# Side chains at the interface of a YlxQ minibinder

The target is ribosomal protein YlxQ from Eubacteriales.

Target sequence: MTDAVANLLGLCRRAGKVISGETAVQNAFMKNEIKLLILAGDASKRSQEKFMQLAKENSVPAFCYSSKNELGFLLGKAPRTVVAIIDEQLARGIAGAMERGEIDLCTL

Starting minibinder sequence: SSFRLRFQAKKGELEVEVRAIFRLPNGKLQAVARVDGEPAAFQFELEDGRPVLLYFVSPISDRVSDEDAQRLLEEIVARAEAQ

Structure prediction before any mutation:
Amino acid sequence: MTDAVANLLGLCRRAGKVISGETAVQNAFMKNEIKLLILAGDASKRSQEKFMQLAKENSVPAFCYSSKNELGFLLGKAPRTVVAIIDEQLARGIAGAMERGEIDLCTL
Amino acid sequence: SSFRLRFQAKKGELEVEVRAIFRLPNGKLQAVARVDGEPAAFQFELEDGRPVLLYFVSPISDRVSDEDAQRLLEEIVARAEAQ
């Protein structure tokens, strides 16, 4: 099954509307360009703390998703801890796709 | 199986719509919701069956204290388990 989030990330890549990598994303926060932050689900605790705090401070929605290897693969790059979307409509689409994920309530 | 709840935070009532809860590759959990219409995420883990909030991230996070975010997470998980 093709993941809707992965498809939209591919679209963001082709449109030039994605920034990835810790330094580039930090700089994008300073420029107020980011509409959505995506953090790899296997990012280190230190990286999660750093970037989730940045997103909170800048009022940017942020979600954990997938893995560093998968995010890198989707963007044609080495493994990526963080990915930022700089287009508002594409960011909304990705957030919506993440909200439609299936819940396994029996395992909680 | 989304659900809605109203939550009394110290800074006012919040309308919460929980959309998804899933497990991350590192074993932690993420709840995805709308809070007063804004996207919101809770990353958390379970300690002895109790949810422990690691991060609450939303455009409205300055309206929600860390204490209230933890309390809200507890209600979200309790309601999800009752489904």
């Amino acid at each position: 099954m093709t993941d809707a989030v992965a498809n939209l990330l591919g679209l963001c890549r082709r449109a030039g509307k994605v920034i990835s990598g810790e330094t580039a994303v930090q700089n994008a926060f300073m420029k107020n360009e980011i509409k959505l932050l995506i953090l790899a689900g296997d990012a280190s605790k230190r990286s999660q703390e750093k970037f989730m705090q940045l997103a909170k401070e800048n009022s940017v929605p942020a979600f954990c998703y997938s893995s560093k290897n998968e995010l890198g693969f989707l963007l044609g790059k080495a493994p990526r801890t963080v990915v930022a979307i700089i287009d508002e409509q594409l960011a909304r689409g990705i957030a919506g796709a993440m909200e439609r994920g299936e819940i396994d309530l029996c395992t909680l | 199986s989304s659900f809605r709840l109203r939550f009394q935070a110290k800074k006012g009532e919040l309308e919460v719509e929980v959309r998804a809860i899933f497990r991350l590759p590192n074993g932690k959990l993420q709840a995805v919701a709308r809070v007063d219409g804004e996207p919101a995420a809770f990353q958390f883990e379970l300690e002895d069956g109790r949810p422990v909030l690691l991060y609450f991230v939303s455009p409205i996070s300055d309206r929600v204290s860390d204490e209230d975010a933890q309390r809200l997470l507890e209600e979200i998980v309790a309601r999800a388990e009752a489904q």

Every complex described here is a computed model, and every binding outcome is a prediction rather than a measurement.

## The target's C-terminal stretch

The first candidate carries E81R, near the end of the binder's helix, and it outperforms the starting design in silico by a wide margin. Binder E81 rests against L108, the last residue of the target chain. R81 keeps that contact and adds a hydrogen bond to the L108 backbone. Arginine can donate hydrogen bonds to backbone oxygens, which a charged glutamate cannot, and this may secure the target's tail. Consistent with that reading, binder F44 now meets target L108, and binder I21 pairs its backbone with that of target E102. This candidate becomes the parent, the design on which further replacements are made and against which they are judged.

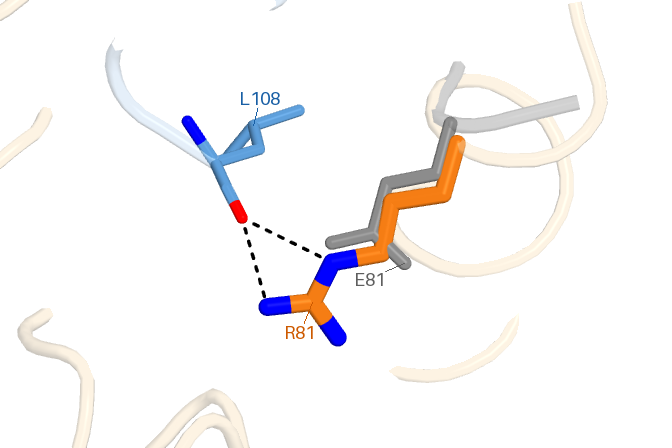
E81R beside target L108, with the old side chain in gray, the new one in orange and the target in blue. Dashes in these pictures mark polar contacts in a single prediction; the text counts only contacts that most of the models share.

Next, R19F and A20K change neighboring positions on the binder's second strand. Together they are expected to help. F19 still lies against target E99 but gives up the salt bridge that R19 made with it. K20 keeps the alanine's contact with target G101 and adds a hydrogen bond to the backbone of target R100. Farther away, binder P25 reaches target D42, binder P39 reaches target A95, and binder Q43 forms a hydrogen bond with target Q48. These gains seem to outweigh the lost salt bridge, though neither replacement can be credited alone. Both join E81R in the new parent.

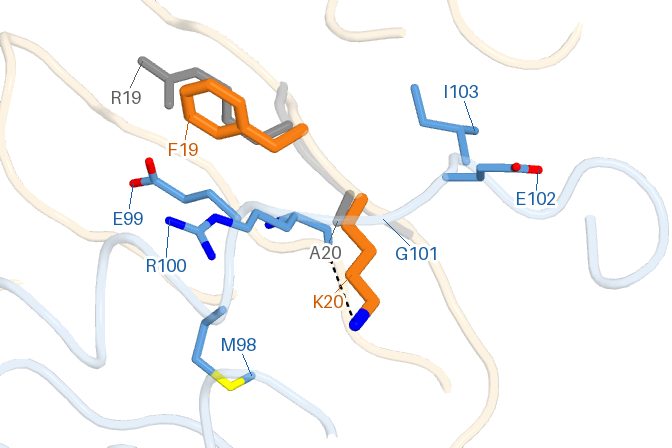
R19F and A20K alongside target residues M98 through I103.

At the binder's N-terminus, S1K is predicted to be harmless, with no clear benefit either. Serine and lysine alike only graze target I103, so the added length and charge apparently find no partner. The parent keeps S1.

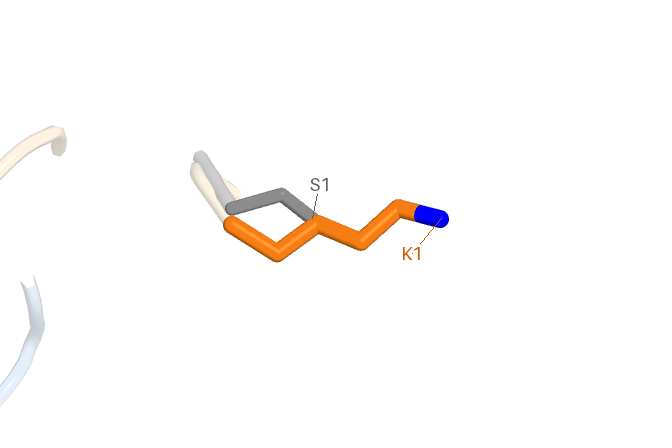
S1K, with no target residue near enough to be drawn.

The candidate combining I21Y on the second strand with L29Y on the third underperforms the parent in silico. Binder I21 makes backbone-to-backbone hydrogen bonds with target E102 and D104 and sits against target I103 and L108. Y21 retains only the L108 contact. At binder position 29, contact shifts from target T107 to C106 and L108. Binder K20 gains a bond to the backbone of target M98, but binder F3, K20 and R23 lose touch with target I103, G101 and T107, respectively. One or both rings may be too bulky to let the tail lie along the binder's strand. Neither is kept.

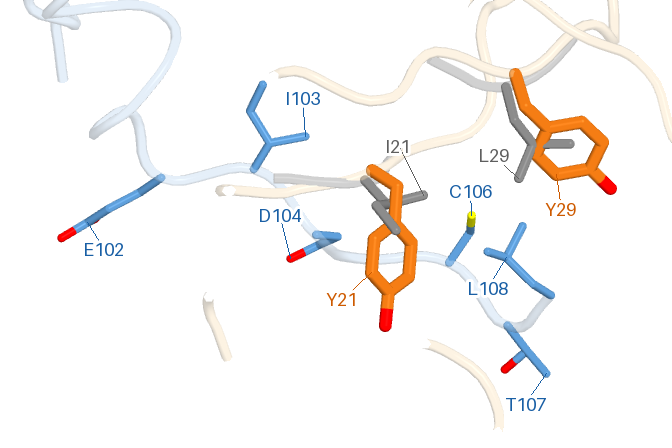
I21Y and L29Y among target E102, I103, D104, C106, T107 and L108.

F3V with K20Q performs about as well as the parent in silico. On the first strand, the smaller V3 still reaches target I103. Q20 stays against target G101, adds contact with E102, and donates a hydrogen bond to the backbone of M98 in place of R100. Binder R23 meanwhile trades its close fit against target T107 for a hydrogen bond. A polar group that reaches the target backbone may matter more at position 20 than a positive charge does. The parent is unchanged.

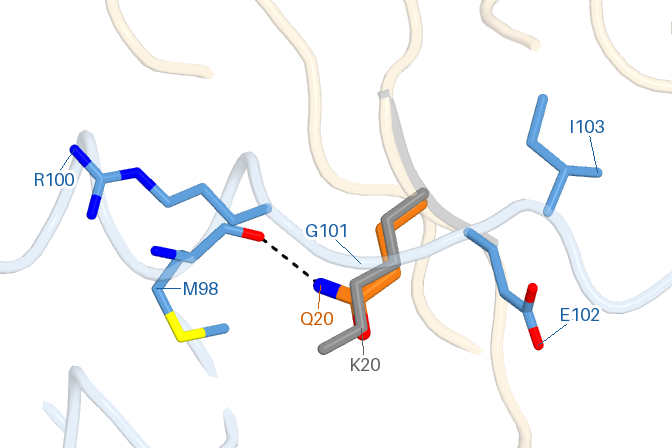
K20Q near target M98, R100, G101, E102 and I103.

## Across the binder's sheet and its loops

F19R restores the starting arginine, while Y55E changes the binder's fifth strand. The pair is predicted to be very harmful. The model no longer places the binder reliably, so the new contacts cannot be read. In the parent, binder F19 touches target E99, and binder Y55 spreads across Q48, E49 and M52 of a target helix. Glutamate would remove that broad aromatic surface and bring a negative charge near target E49. Since earlier designs have a defined interface with R19, Y55E is the likelier cause, although it is not tested alone. Both replacements are dropped.

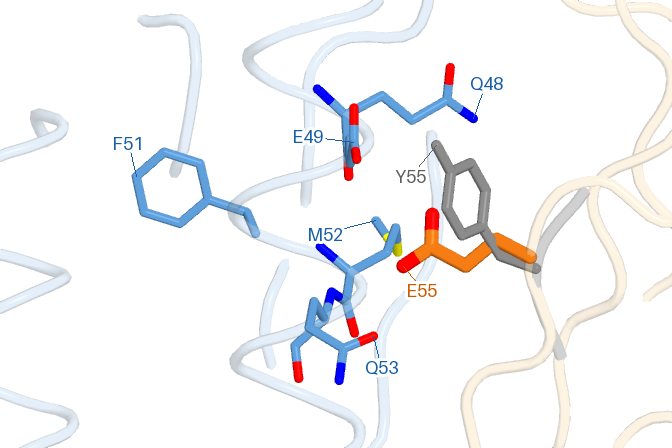
Y55E, with the candidate overlaid on the parent's pose, near target Q48, E49, F51, M52 and Q53.

Pairing L29Y with the loop replacement S61Q is expected to hurt a great deal. Locally, both look attractive. Y29 keeps the leucine's contact with target T107, bonds to its backbone and also reaches L108. Q61 stays against target K56, as the serine did, and adds a bond to its backbone. Elsewhere, however, binder I21 loses its backbone pairing with target E102, binder N26 loses its pairing with target G41, and binder R23 leaves target T107. New hydrogen bonds may be a poor trade when they come with a shift that breaks existing ones. The parent stays.

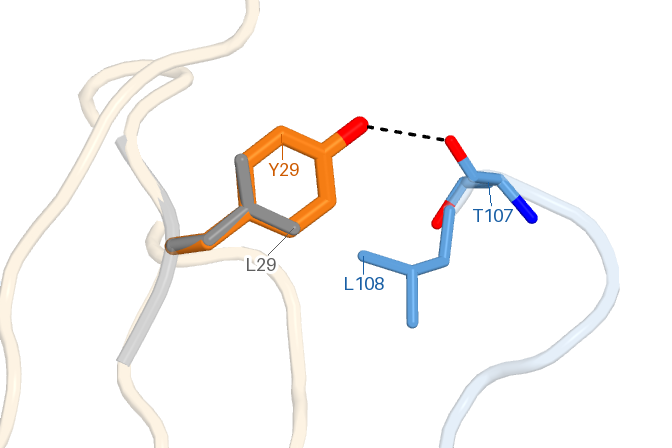
L29Y beside target T107 and L108.

On the third and fourth strands, V32I and Q43L are predicted to be neutral together. I32 is slightly larger than valine and touches the same target residues, F63, M98 and E99. L43 lacks the glutamine's hydrogen bond to target Q48 and its contact with M52, and only skims Q48 and C64. Binder N26 gains a bond to the backbone of target A43, and binder Y55 exchanges target Q48 for Q53. The small gains and losses plausibly cancel, and neither replacement is carried forward.

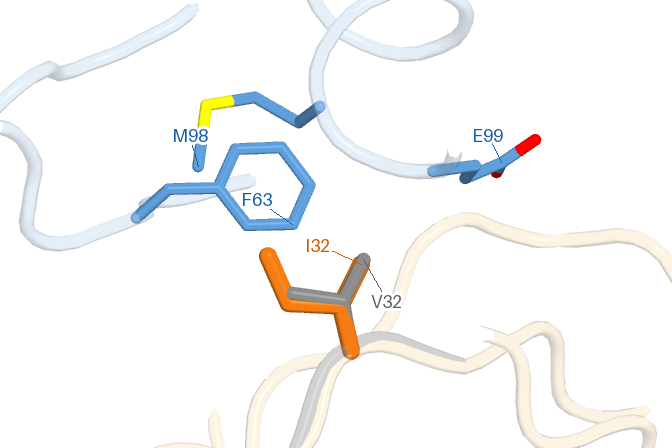
V32I facing target F63, M98 and E99.

With P39I alone, on the fourth strand, the candidate falls far short of the parent in silico. Binder P39 sits against target P61 and A95. Isoleucine keeps P61 but meets F63 and E99 in place of A95. The effects spread: binder K20 and I21 lose their hydrogen bonds to target R100 and E102, respectively, and binder Q43 separates from target M52. Proline's compact ring and restricted backbone probably support a fit that the branched isoleucine disturbs. P39 is retained.

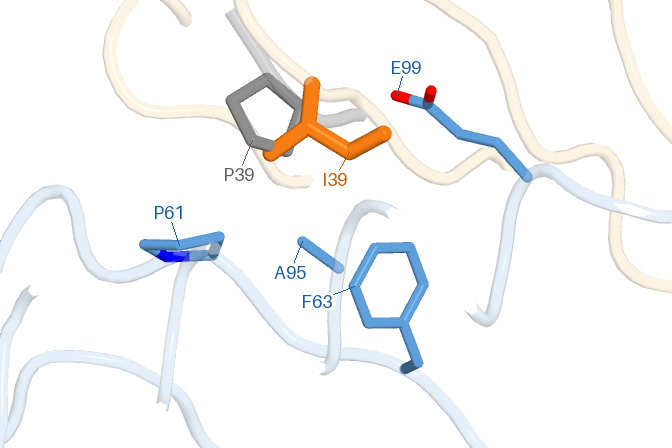
P39I among target P61, F63, A95 and E99.

## Where the strands meet the target's last helix and tail

F19W and I21T, both on the second strand, are expected to hurt badly. W19 touches target E99 just as phenylalanine does, finding no new partner for its larger ring. T21 keeps target L108 but loses I103 and the backbone pairing with E102 and D104. Binder R23, P25 and N26 also lose interactions with target T107, D42 and G41, respectively. Threonine is branched like isoleucine but smaller and polar, so it may hold the nonpolar side chains of the tail less well. The tryptophan could contribute too, and the parent takes neither.

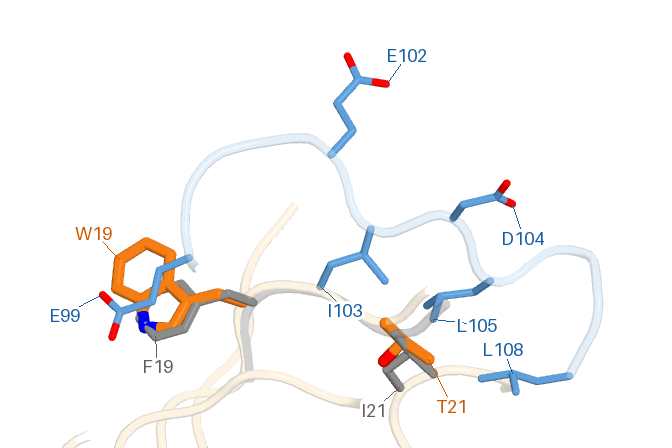
F19W and I21T with target E99, E102, I103, D104, L105 and L108.

L29V is predicted to be harmless. Valine preserves the leucine's contact with target T107, while binder R23 gains a bond to the T107 backbone and binder P39 gains contact with target F63. A shorter aliphatic side chain appears sufficient here, but without a clear advantage the parent keeps L29.

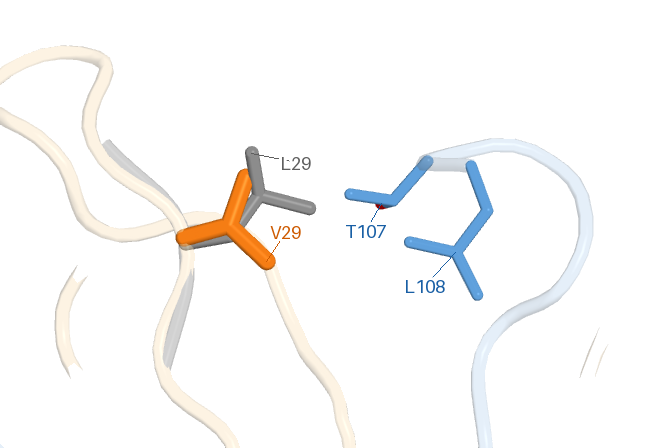
L29V next to target T107 and L108.

A candidate bearing R23Q and A40L greatly underperforms in silico. Binder R23 lies along target T107, whereas the shorter Q23 hardly reaches it. At binder position 40, alanine and leucine both have only marginal contact with target F63. The hydrogen bond from binder Q43 to target Q48 also disappears. These modest changes do not fully explain so large a decline. Both replacements are discarded.

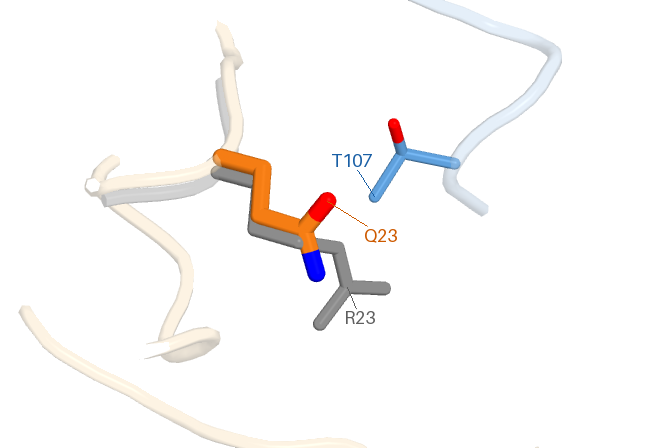
R23Q beside target T107.

Together, R34V and Q43M are predicted to be strongly harmful. Binder R34 leans on target E99 and forms a salt bridge with it, while the short, uncharged V34 scarcely reaches it. M43 keeps contact with target M52 but loses the hydrogen bond to Q48. Binder I21 also loses its pairing with target E102, and binder P39 leaves target A95. Because the earlier candidate with Q43L tolerates losing the same Q48 bond, suspicion falls mainly on R34V, though this pair cannot prove it. The parent is retained.

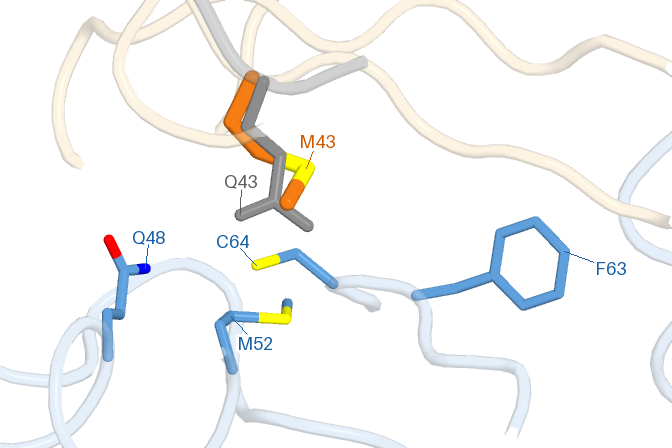
Q43M near target Q48, M52, F63 and C64.

On its own, I21R is expected to hurt. Arginine still touches target L108, but the I103 contact and the backbone bonds to E102 and D104 are gone. Binder F3, R23 and N26 lose interactions with target I103, T107 and G41, respectively. This candidate isolates position 21 and repeats the local pattern seen with tyrosine and threonine. All of these residues have the backbone groups needed for pairing, so isoleucine's nonpolar shape is probably what brings the chains into alignment. I21 stays.

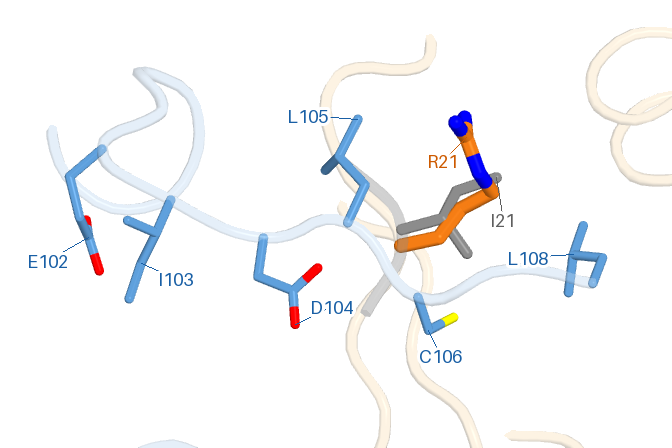
I21R among target E102, I103, D104, L105, C106 and L108.

The combination of V32H and S61Q underperforms severely in silico. No dependable arrangement of the complex emerges, leaving only the parent's contacts to reason from. There, binder V32 nestles against target F63, M98 and E99, and binder S61 touches target K56. The largely nonpolar patch accepts valine or isoleucine and may not accommodate a polar ring. However, S61Q also appears in another strongly disfavored candidate, so the histidine cannot take sole blame. Neither is adopted.

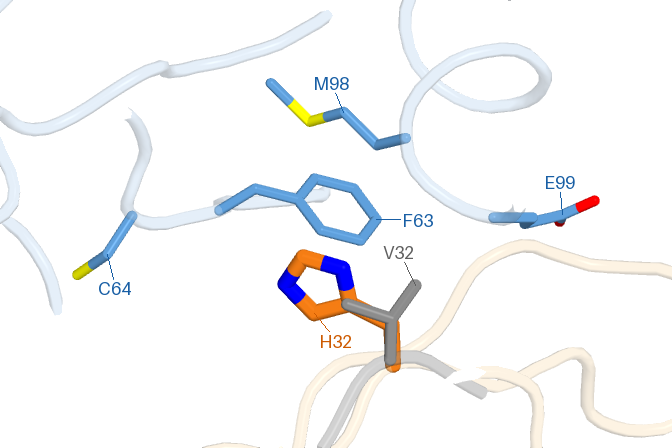
V32H with target F63, C64, M98 and E99.

V18A on the second strand, together with the reversion R81E, is predicted to be harmful. Binder V18 only brushes target I103, and A18 has no consistent target contact. E81 loses the hydrogen bond to the backbone of target L108 and most of its contact with that residue. Binder F3 and I21 separate from target I103, and I21 loses its pairing with target E102. New interactions of binder K20 and F22 with target M98, and of binder L24 with target G41, apparently do not compensate. The result agrees with the predicted benefit of E81R alone, although V18A may play a part. The parent stands.

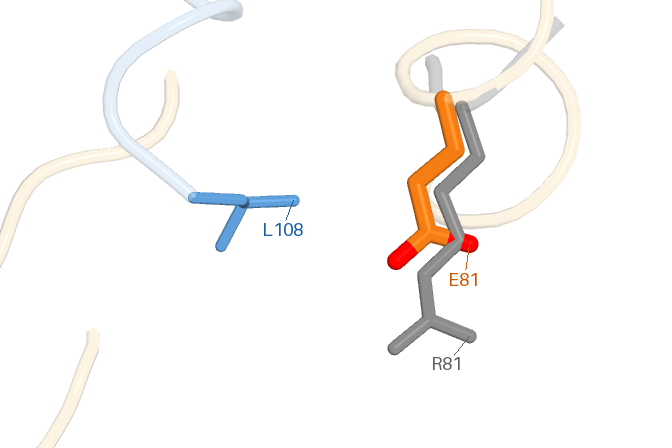
R81E beside target L108.

## The interface as a whole

The best design overall carries R19F, A20K and E81R. It far outperforms the starting design in silico, and its interface is modeled with confidence.

Final sequence: SSFRLRFQAKKGELEVEVFKIFRLPNGKLQAVARVDGEPAAFQFELEDGRPVLLYFVSPISDRVSDEDAQRLLEEIVARARAQ

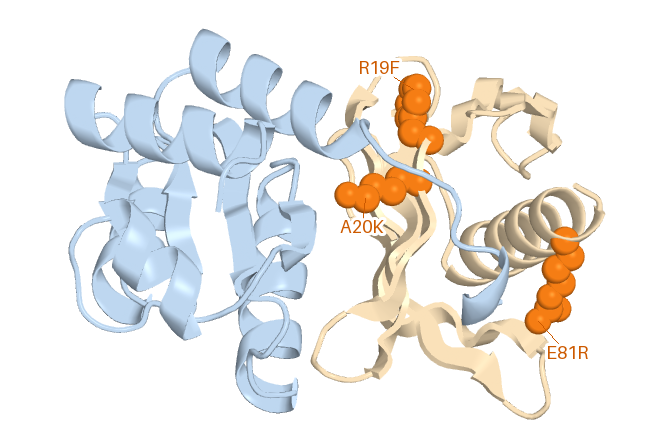
The whole final complex, with the target in pale blue, the binder in pale orange and the side chains from R19F, A20K and E81R as orange spheres.

The predictions favor a binder that holds the target's C-terminal stretch along its second strand. The clearest evidence supports arginine at binder position 81, bonding to the backbone of target L108, and isoleucine at 21, fitting against target I103 and L108 while its backbone pairs with E102 and D104. Binder F19 and K20 are favored as a pair, and glutamine also appears acceptable at 20. Leucine or valine suits binder position 29, beside target T107.

Across the rest of the binder's sheet, the models favor compact P39 against target P61 and A95. With less certainty, because the evidence comes from paired replacements, they favor an aliphatic side chain at 32 against target F63 and M98, aromatic Y55 over target M52, R34 in a salt bridge with target E99, and long R23 against target T107.

The predictions argue against large or polar substitutes at binder position 21, isoleucine at 39 and glutamate at 81. They also suggest caution with tyrosine at 29, histidine at 32, an acid at 55 and glutamine at 61. A new local contact is not expected to help if the binder gives up its backbone pairing with the target to make it.